# Side-chain choices in a minibinder for a cyanobacterial anti-sigma kinase

The starting design is a 70-residue minibinder that lays its second helix against the target, an anti-sigma regulatory factor and serine/threonine protein kinase from Cyanophyceae (possibly just one domain of it). All structures here are computed, so read every effect on binding as a prediction rather than a measurement.

Target sequence: MKVLKKIQIKAPSTLKALDEVLLQFNQICRNYLSYQIWLQCQLALAEGFTNAVRHAHRNLSEEFTIEIEAILAQDTLEIRIWDWGEGFDLQAFINELENNKGSWLGNGRGIAILTKISDHLAYYPTDDGRNCLLIVKQLSQQT

Starting binder: MKEIKLSDETIRQLRKVAEKAGESSEGVQPLELAGIKFSVDFDKKTAKTDEDIERLLLTLIALFIAVLAN

In silico complex, binder last:
């Protein structure tokens, strides 16, 4: 995979930081994305970041930074968001959402949105004591 | 709680999203986007949140509509 652009952002764990996160992402990636994919990636980044702030870091101070990496390649965009929380079983949570018919406007919809708009979604512990949310978008329309 | 005015177009698009989800688009409805809880009053065309994040909330609503209303 040839990397065209790489963004690394370290943000404080606060909702107020999301505006800057989106700005930095857009400064580098906007011109490489179709309009619809760009909107989806912004929403995915917003959902992933605020999940780290509000859920994963619920018992942590702002000084526990959230690290974000976006790797833009020819046919893919990979967004990684690291949190310091305890983590959760993403697949089990997705299975529960699919078994419960609920509102798009209700609780837990951030993960449902991520599942809907991501071509690949994973959440796993990393060796440094963090957890990583991986969001992958295919940029080509060949499938 | 801060009350934020929503445009007629924003309300119309939120109604479309609600219809796709099989949810009500009348009166005051609770919503959550990106872990931010807020409510939409479809009659007054306002949103209310307990966060001081008006610009961010409007951005999130616009993204939500753009992605899910289609």
């Amino acid at each position: 995979m040839k990397v065209l652009k790489k963004i690394q952002i370290k943000a404080p764990s606060t909702l107020k930081a999301l505006d800057e996160v989106l700005l930095q992402f857009n400064q580098i990636c906007r011109n490489y994305l179709s309009y619809q994919i760009w909107l989806q990636c912004q929403l995915a980044l917003a959902e992933g970041f605020t999940n780290a702030v509000r859920h994963a870091h619920r018992n942590l101070s702002e000084e526990f930074t959230i690290e974000i990496e976006a790797i833009l390649a020819q046919d893919t965009l990979e967004i990684r968001i690291w949190d310091w929380g305890e983590g959760f079983d993403l697949q089990a949570f997705i299975n529960e959402l699919e078994n419960n018919k609920g509102s798009w406007l209700g609780n837990g919809r951030g993960i449902a949105i991520l599942t809907k708009i991501s071509d690949h979604l994973a959440y796993y512990p990393t060796d440094d004591g963090r957890n990583c949310l991986l969001i992958v978008k295919q940029l080509s329309q060949q499938t | 709680m801060k009350e934020i005015k929503l445009s007629d177009e924003t309300i119309r698009q939120l109604r479309k999203v609600a219809e796709k989800a099989g949810e009500s688009s009348e009166g005051v409805q609770p919503l959550e986007l990106a872990g931010i809880k807020f409510s939409v009053d479809f009659d007054k065309k306002t949103a209310k949140t307990d966060e001081d994040i008006e610009r961010l909330l409007l951005t999130l609503i616009a993204l939500f509509i753009a992605v899910l209303a289609n």

On the binder's helix 2, L63, F64, A66, V67 and L68 cover a largely hydrophobic target surface that includes L39, L43, L105 and I113. Binder L56 rests against target L15 and L18, while binder R55 and E51 form salt bridges with target D19 and R54, respectively. The backbone of binder A34 hydrogen-bonds to target E47 and T50, and binder A21, E23 and L31 meet the target loop carrying W104 and L105.

Each candidate is made from the best design up to that point, called the template, and compared with it.

## Helix 2 and the flanking contacts

The first candidate combines A21M, L33F and L68I. In the template, A21 on helix 1 touches target W104, L33 on strand 2 grazes target E47, and L68 lies against target I113 and K116. With these replacements, the binder is predicted to bind just as tightly, so the template stays.

M21 reaches target R109, F33 still only grazes E47, and I68 keeps just a faint contact with I113. Binder V17 and A18 pick up W104, while binder L31 loses L105. Gains and losses may simply cancel.

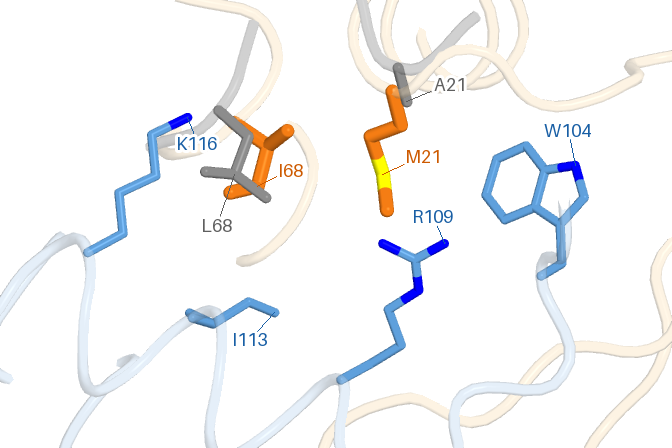
A21M and L68I near target W104, R109, I113 and K116, with old side chains in gray, new ones in orange and target residues in blue. Only one of the repeated predictions is pictured each time, with dashes for its possible hydrogen bonds; the text follows the consensus of the predictions, so the two can differ.

Next come L33H, R55V and V67R. L33 has its light contact with target E47, R55 pairs with target D19, and V67 sits against target L39, Q40 and L43. Modeling suggests that the binder loses a great deal of affinity, and the candidate is dropped.

No reliable bound arrangement emerges, so there are no new contacts to inspect. Valine cannot keep the salt bridge, and arginine brings a long, charged side chain to a mostly greasy spot. Either could be costly, but neither can be separated from the other or from L33H.

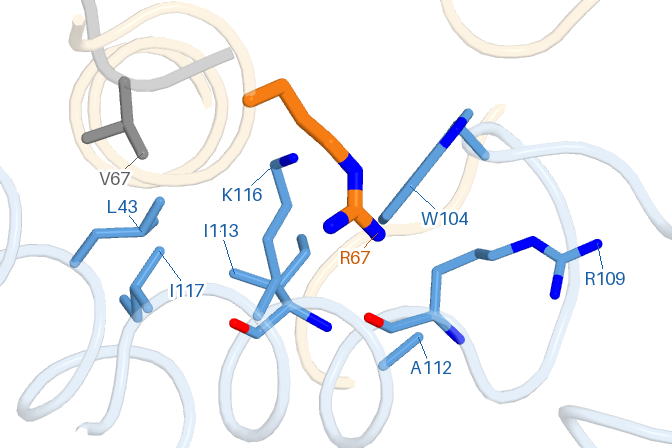
V67R laid onto the template's pose, with target L43, W104, R109, A112, I113, K116 and I117.

A62P replaces a helix 2 alanine that has no consistent contact with the target. The variant, modelled in the complex, is seemingly no different as a binder and is not kept. P62 also stays clear of the target. Proline usually disturbs a helix because it lacks a backbone NH, and the contacts do not explain why it is tolerated here.

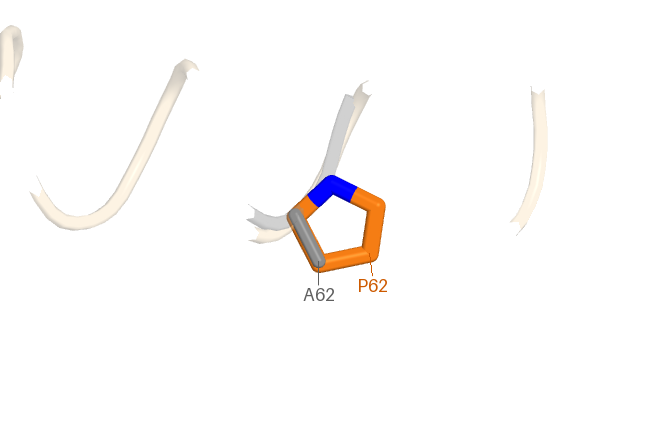
A62P, with no target residue near enough to be drawn.

G35S alters the loop glycine beside A34, which brushes target E47, T50 and R54. Applied to this template, it yields a far looser predicted binder and is discarded. The model cannot place the variant with any confidence. A disturbance of the neighbouring A34 hydrogen bonds is conceivable, but there are no contacts to support that guess.

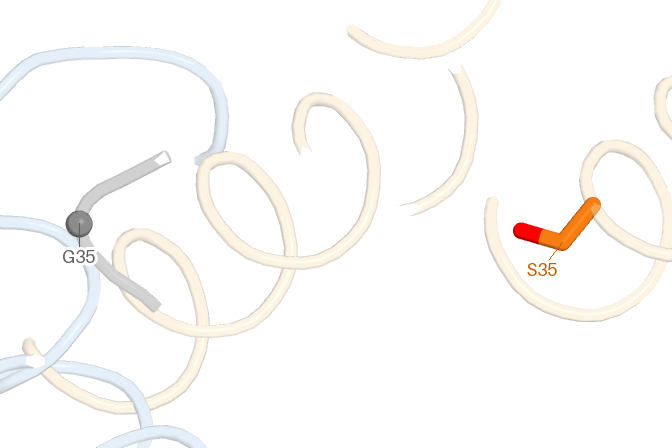
G35S laid onto the template's pose, with no target residue near enough to be drawn.

## Around target D19 and L39, and the binder's periphery

I53N changes a residue in the loop before helix 2, where the isoleucine makes no lasting target contact. The predicted binding outlook is positive, and this candidate becomes the template.

N53 hydrogen-bonds to target D19, already the partner of binder R55. An amide can donate to a carboxylate where isoleucine cannot, which probably accounts for the gain. Binder F64 also picks up target W104. The improvement comes despite binder I36 losing target L15, A34 losing some packing, and binder K37 approaching the like-charged target R54.

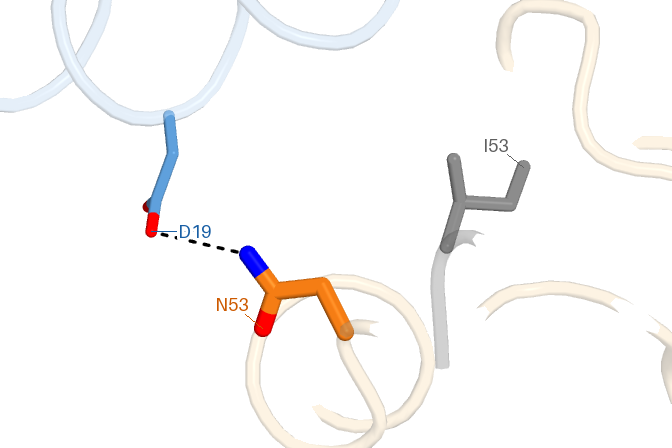
I53N beside target D19.

The next candidate carries E23D, P30Q and L56F. Loop residue E23 now lies against target S103 and W104, P30 on strand 2 skims target L105, and L56 contacts target L18. In this binder, the trio sharply reduces predicted binding, so none is carried forward.

The shorter D23 keeps S103 but loses W104, Q30 still skims L105, and F56 touches both L18 and D19. The phenyl ring might crowd the polar contacts at D19, or removing the proline might loosen the binder. These modest contact changes do not readily explain so large a drop.

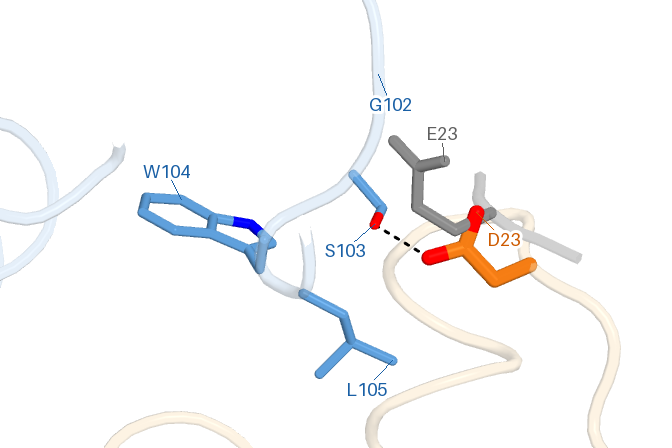
E23D alongside target G102, S103, W104 and L105.

L63A trims a helix 2 leucine that sits against target L39, Q42 and L43. With L63A, the binder appears in the model to bind more tightly, and it takes over as the template.

A63 retains both leucines and gives up only the polar Q42. A methyl group may fit this spot better and let the helix settle, and alanine is an excellent helix former. The K37 approach to target R54 also disappears, though it did so in the previous candidate too, without rescuing it.

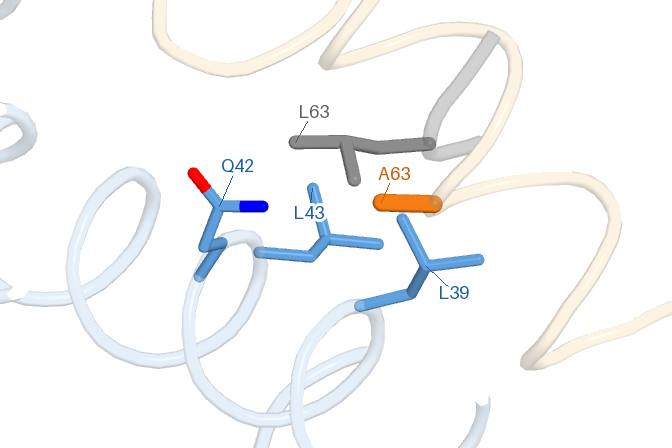
L63A facing target L39, Q42 and L43.

S24D puts a negative charge on a loop position with no regular target partner. Modeling suggests that the binder retains its affinity, and the template is unchanged. D24 only brushes target L105, which offers nothing for a carboxylate to pair with.

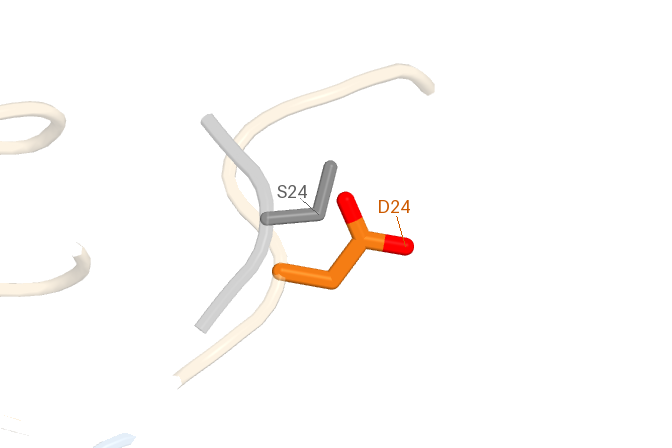
S24D, with no target residue close enough to show.

E3K reverses a charge on strand 1, where the glutamate does not engage the target. The modelled variant seems to bind about as well as the template and is set aside. K3 finds no partner either, so the charge here probably matters little to the interface.

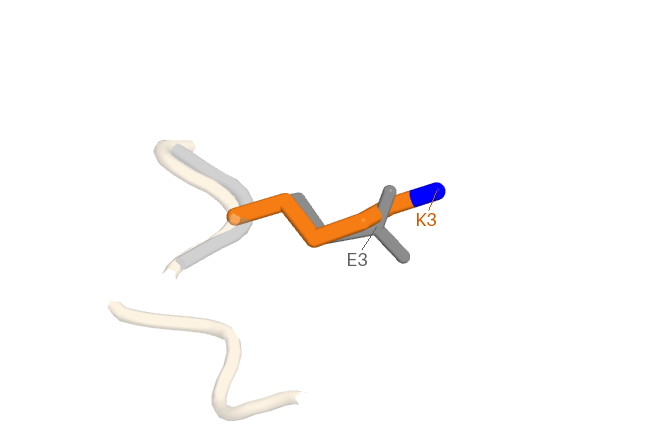
E3K, with no target residue within drawing range.

## The polar contacts around target T50, R54 and D19

L31F, G35S and I36Y are tried together. L31 on strand 2 touches target W104, G35 grazes target L15, T50 and R54, and I36 on strand 3 has no stable contact in this template. The combination yields a looser predicted binder and is not adopted.

F31 shifts to L105. S35 lies against L15 and R54 and hydrogen-bonds to the latter, while Y36 hydrogen-bonds to the L15 backbone and touches L18. Extra contacts evidently need not improve a prediction. G35S is the natural suspect, given its earlier result alone, but the contacts show no clear defect.

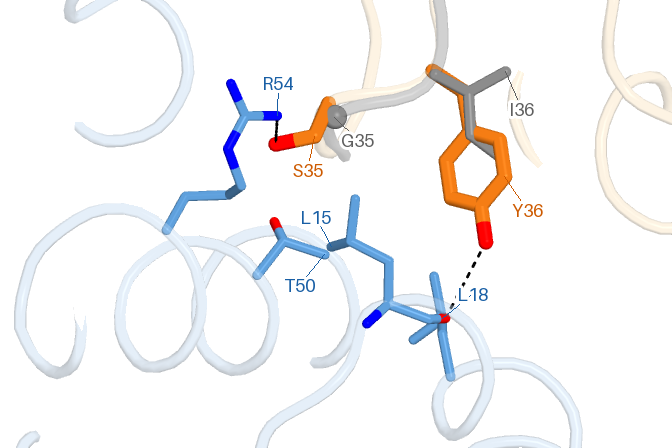
G35S and I36Y with target L15, L18, T50 and R54.

N53Q adds one methylene to the side chain that hydrogen-bonds to target D19. The predicted outlook for binding is negative, so asparagine stays. Q53 merely brushes target K16 and D19, and the hydrogen bond is gone. Both residues carry an amide, so length probably decides whether it lines up with the carboxylate.

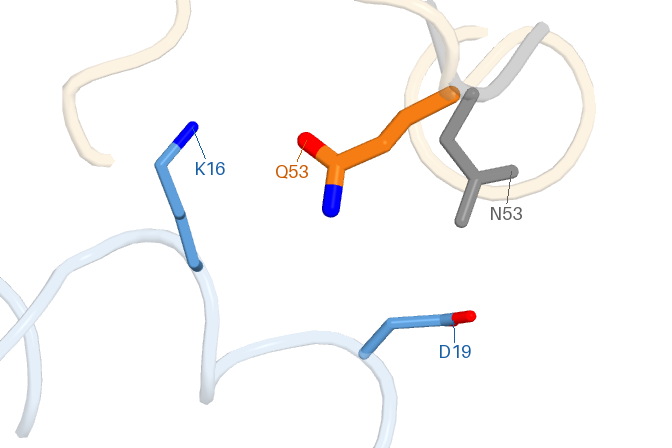
N53Q near target K16 and D19.

G35F places a large ring where glycine lightly meets target L15, T50 and R54. In this binder, it leaves predicted binding essentially unaltered and is not taken up.

F35 settles against target L15 and L18, but binder A34 loses its backbone hydrogen bond to T50 and binder F64 loses I113. The new hydrophobic contact may offset those losses. It also argues that serine's trouble is neither simple bulk nor a strict need for glycine.

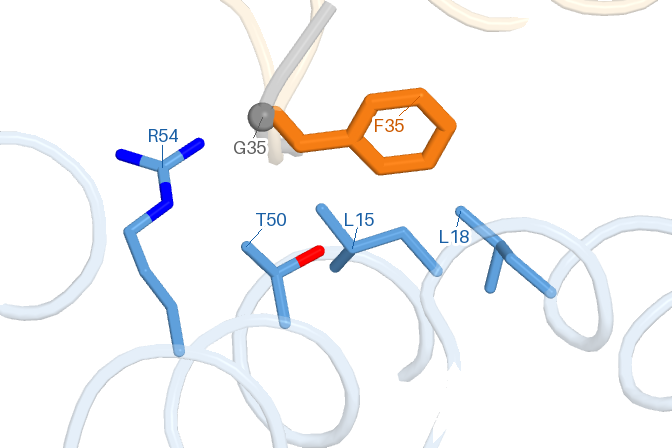
G35F among target L15, L18, T50 and R54.

## The W104 side, the central loop and helix 2

A21S, L31F and L68F come as a set. A21 has no persistent contact in this template, L31 touches target W104, and L68 touches target K116. With all three, the binder is expected to bind more tightly, and this becomes the template.

S21 meets W104, F31 only grazes L105, and F68 spans W104, I113 and K116, while binder F64 lets go of I113. An aromatic ring suits a site lined by tryptophan, isoleucine and the aliphatic stem of lysine. That makes L68F a plausible contributor, although no candidate isolates it.

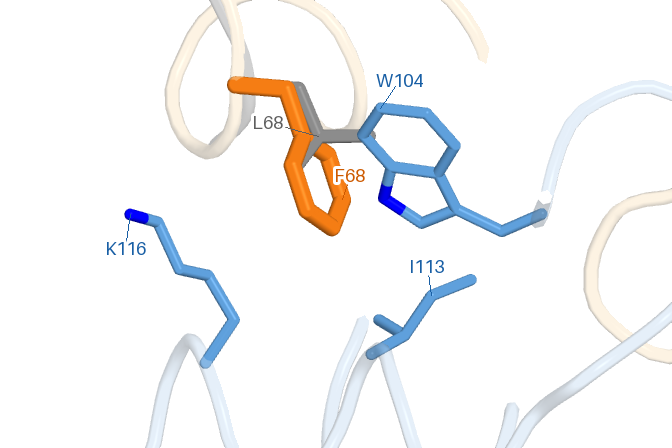
L68F with target W104, I113 and K116.

Another candidate joins G35S, I36Y and A62P. G35 now skims target T50 and R54, I36 has no dependable contact, and A62 just reaches target L39. Modeling suggests a large loss of affinity, and the template stands.

S35 contacts L15 and R54, Y36 hydrogen-bonds to the L15 backbone and lies against L15 and L18, and P62 still skims L39. Binder L60 gains target L43 and A46, but the hydrogen bond from N53 to target D19 is lost. The binder may be shifting at the expense of that useful bond.

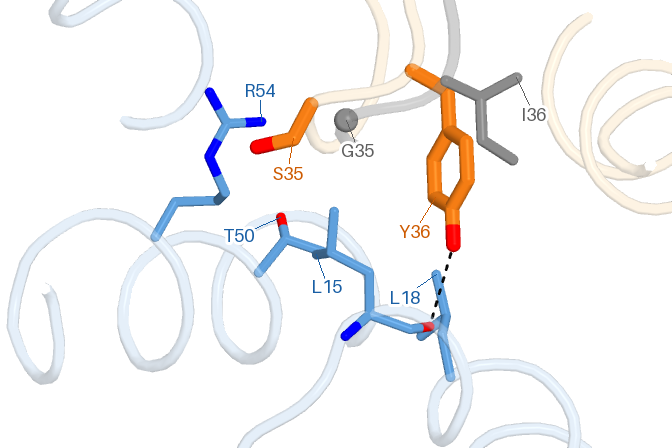
G35S and I36Y beside target L15, L18, T50 and R54.

S25D is then combined with G35S and A62P. Loop residue S25 makes no consistent target contact, G35 skims target T50 and R54, and A62 brushes target L39. Modelled in the complex, this variant is seemingly a weaker binder and is dropped.

D25 finds no partner, P62 still brushes L39, and S35 touches L15 and hydrogen-bonds to R54. Despite some added packing elsewhere, two hydrogen bonds disappear: binder A34 to target T50, and binder N53 to target D19. Their loss could explain the decline, and G35S is again the leading suspect.

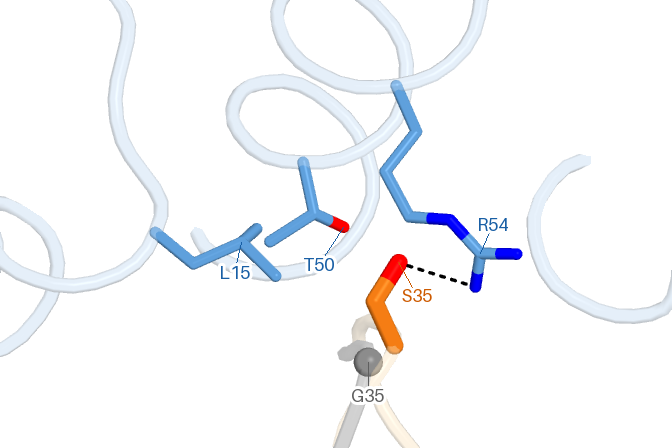
G35S with target L15, T50 and R54.

L58R swaps a helix 2 leucine with no steady partner on the target for a charged residue. It yields a binder predicted to be equivalent to the template and is not retained. R58 does not engage the target either, which likely explains the indifference.

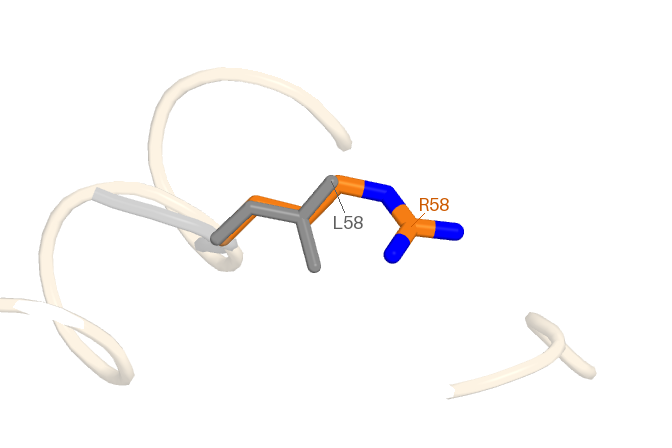
L58R, with no target residue near enough to appear.

## The interface as a whole

The best design carries A21S, L31F, I53N, L63A and L68F. It is predicted to bind far better than the start, with a confidently modelled interface.

Final binder: MKEIKLSDETIRQLRKVAEKSGESSEGVQPFELAGIKFSVDFDKKTAKTDEDNERLLLTLIAAFIAVFAN

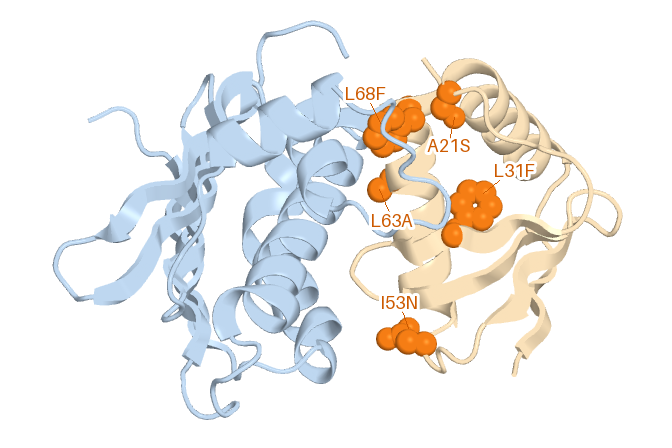
The whole final complex, with the target in pale blue, the binder in pale orange and side chains that differ from the start as orange spheres.

The predictions favor a hydrophobic helix 2 face with well-matched sizes. That means a small A63 against target L39 and L43, with A66 and V67 alongside, and aromatic F64 and F68 toward target W104, L105, I113 and K116. Binder V17 and S21 also meet W104, though S21 and F68 are supported only as part of a set with F31.

On the polar side, they favor asparagine at binder position 53 and arginine at 55, both engaging target D19. The best model also has binder E32 paired with target R54, and the A34 backbone bonded to target E47 and T50. Adding or reversing charge at binder positions 3, 24 or 58 makes little predicted difference.

The models argue against glutamine at 53 and against serine at 35, which accompanies weaker predicted binding every time it appears. Glycine serves at 35, and phenylalanine is tolerated. The sets L33H/R55V/V67R and E23D/P30Q/L56F are also best avoided, although their individual members remain untested.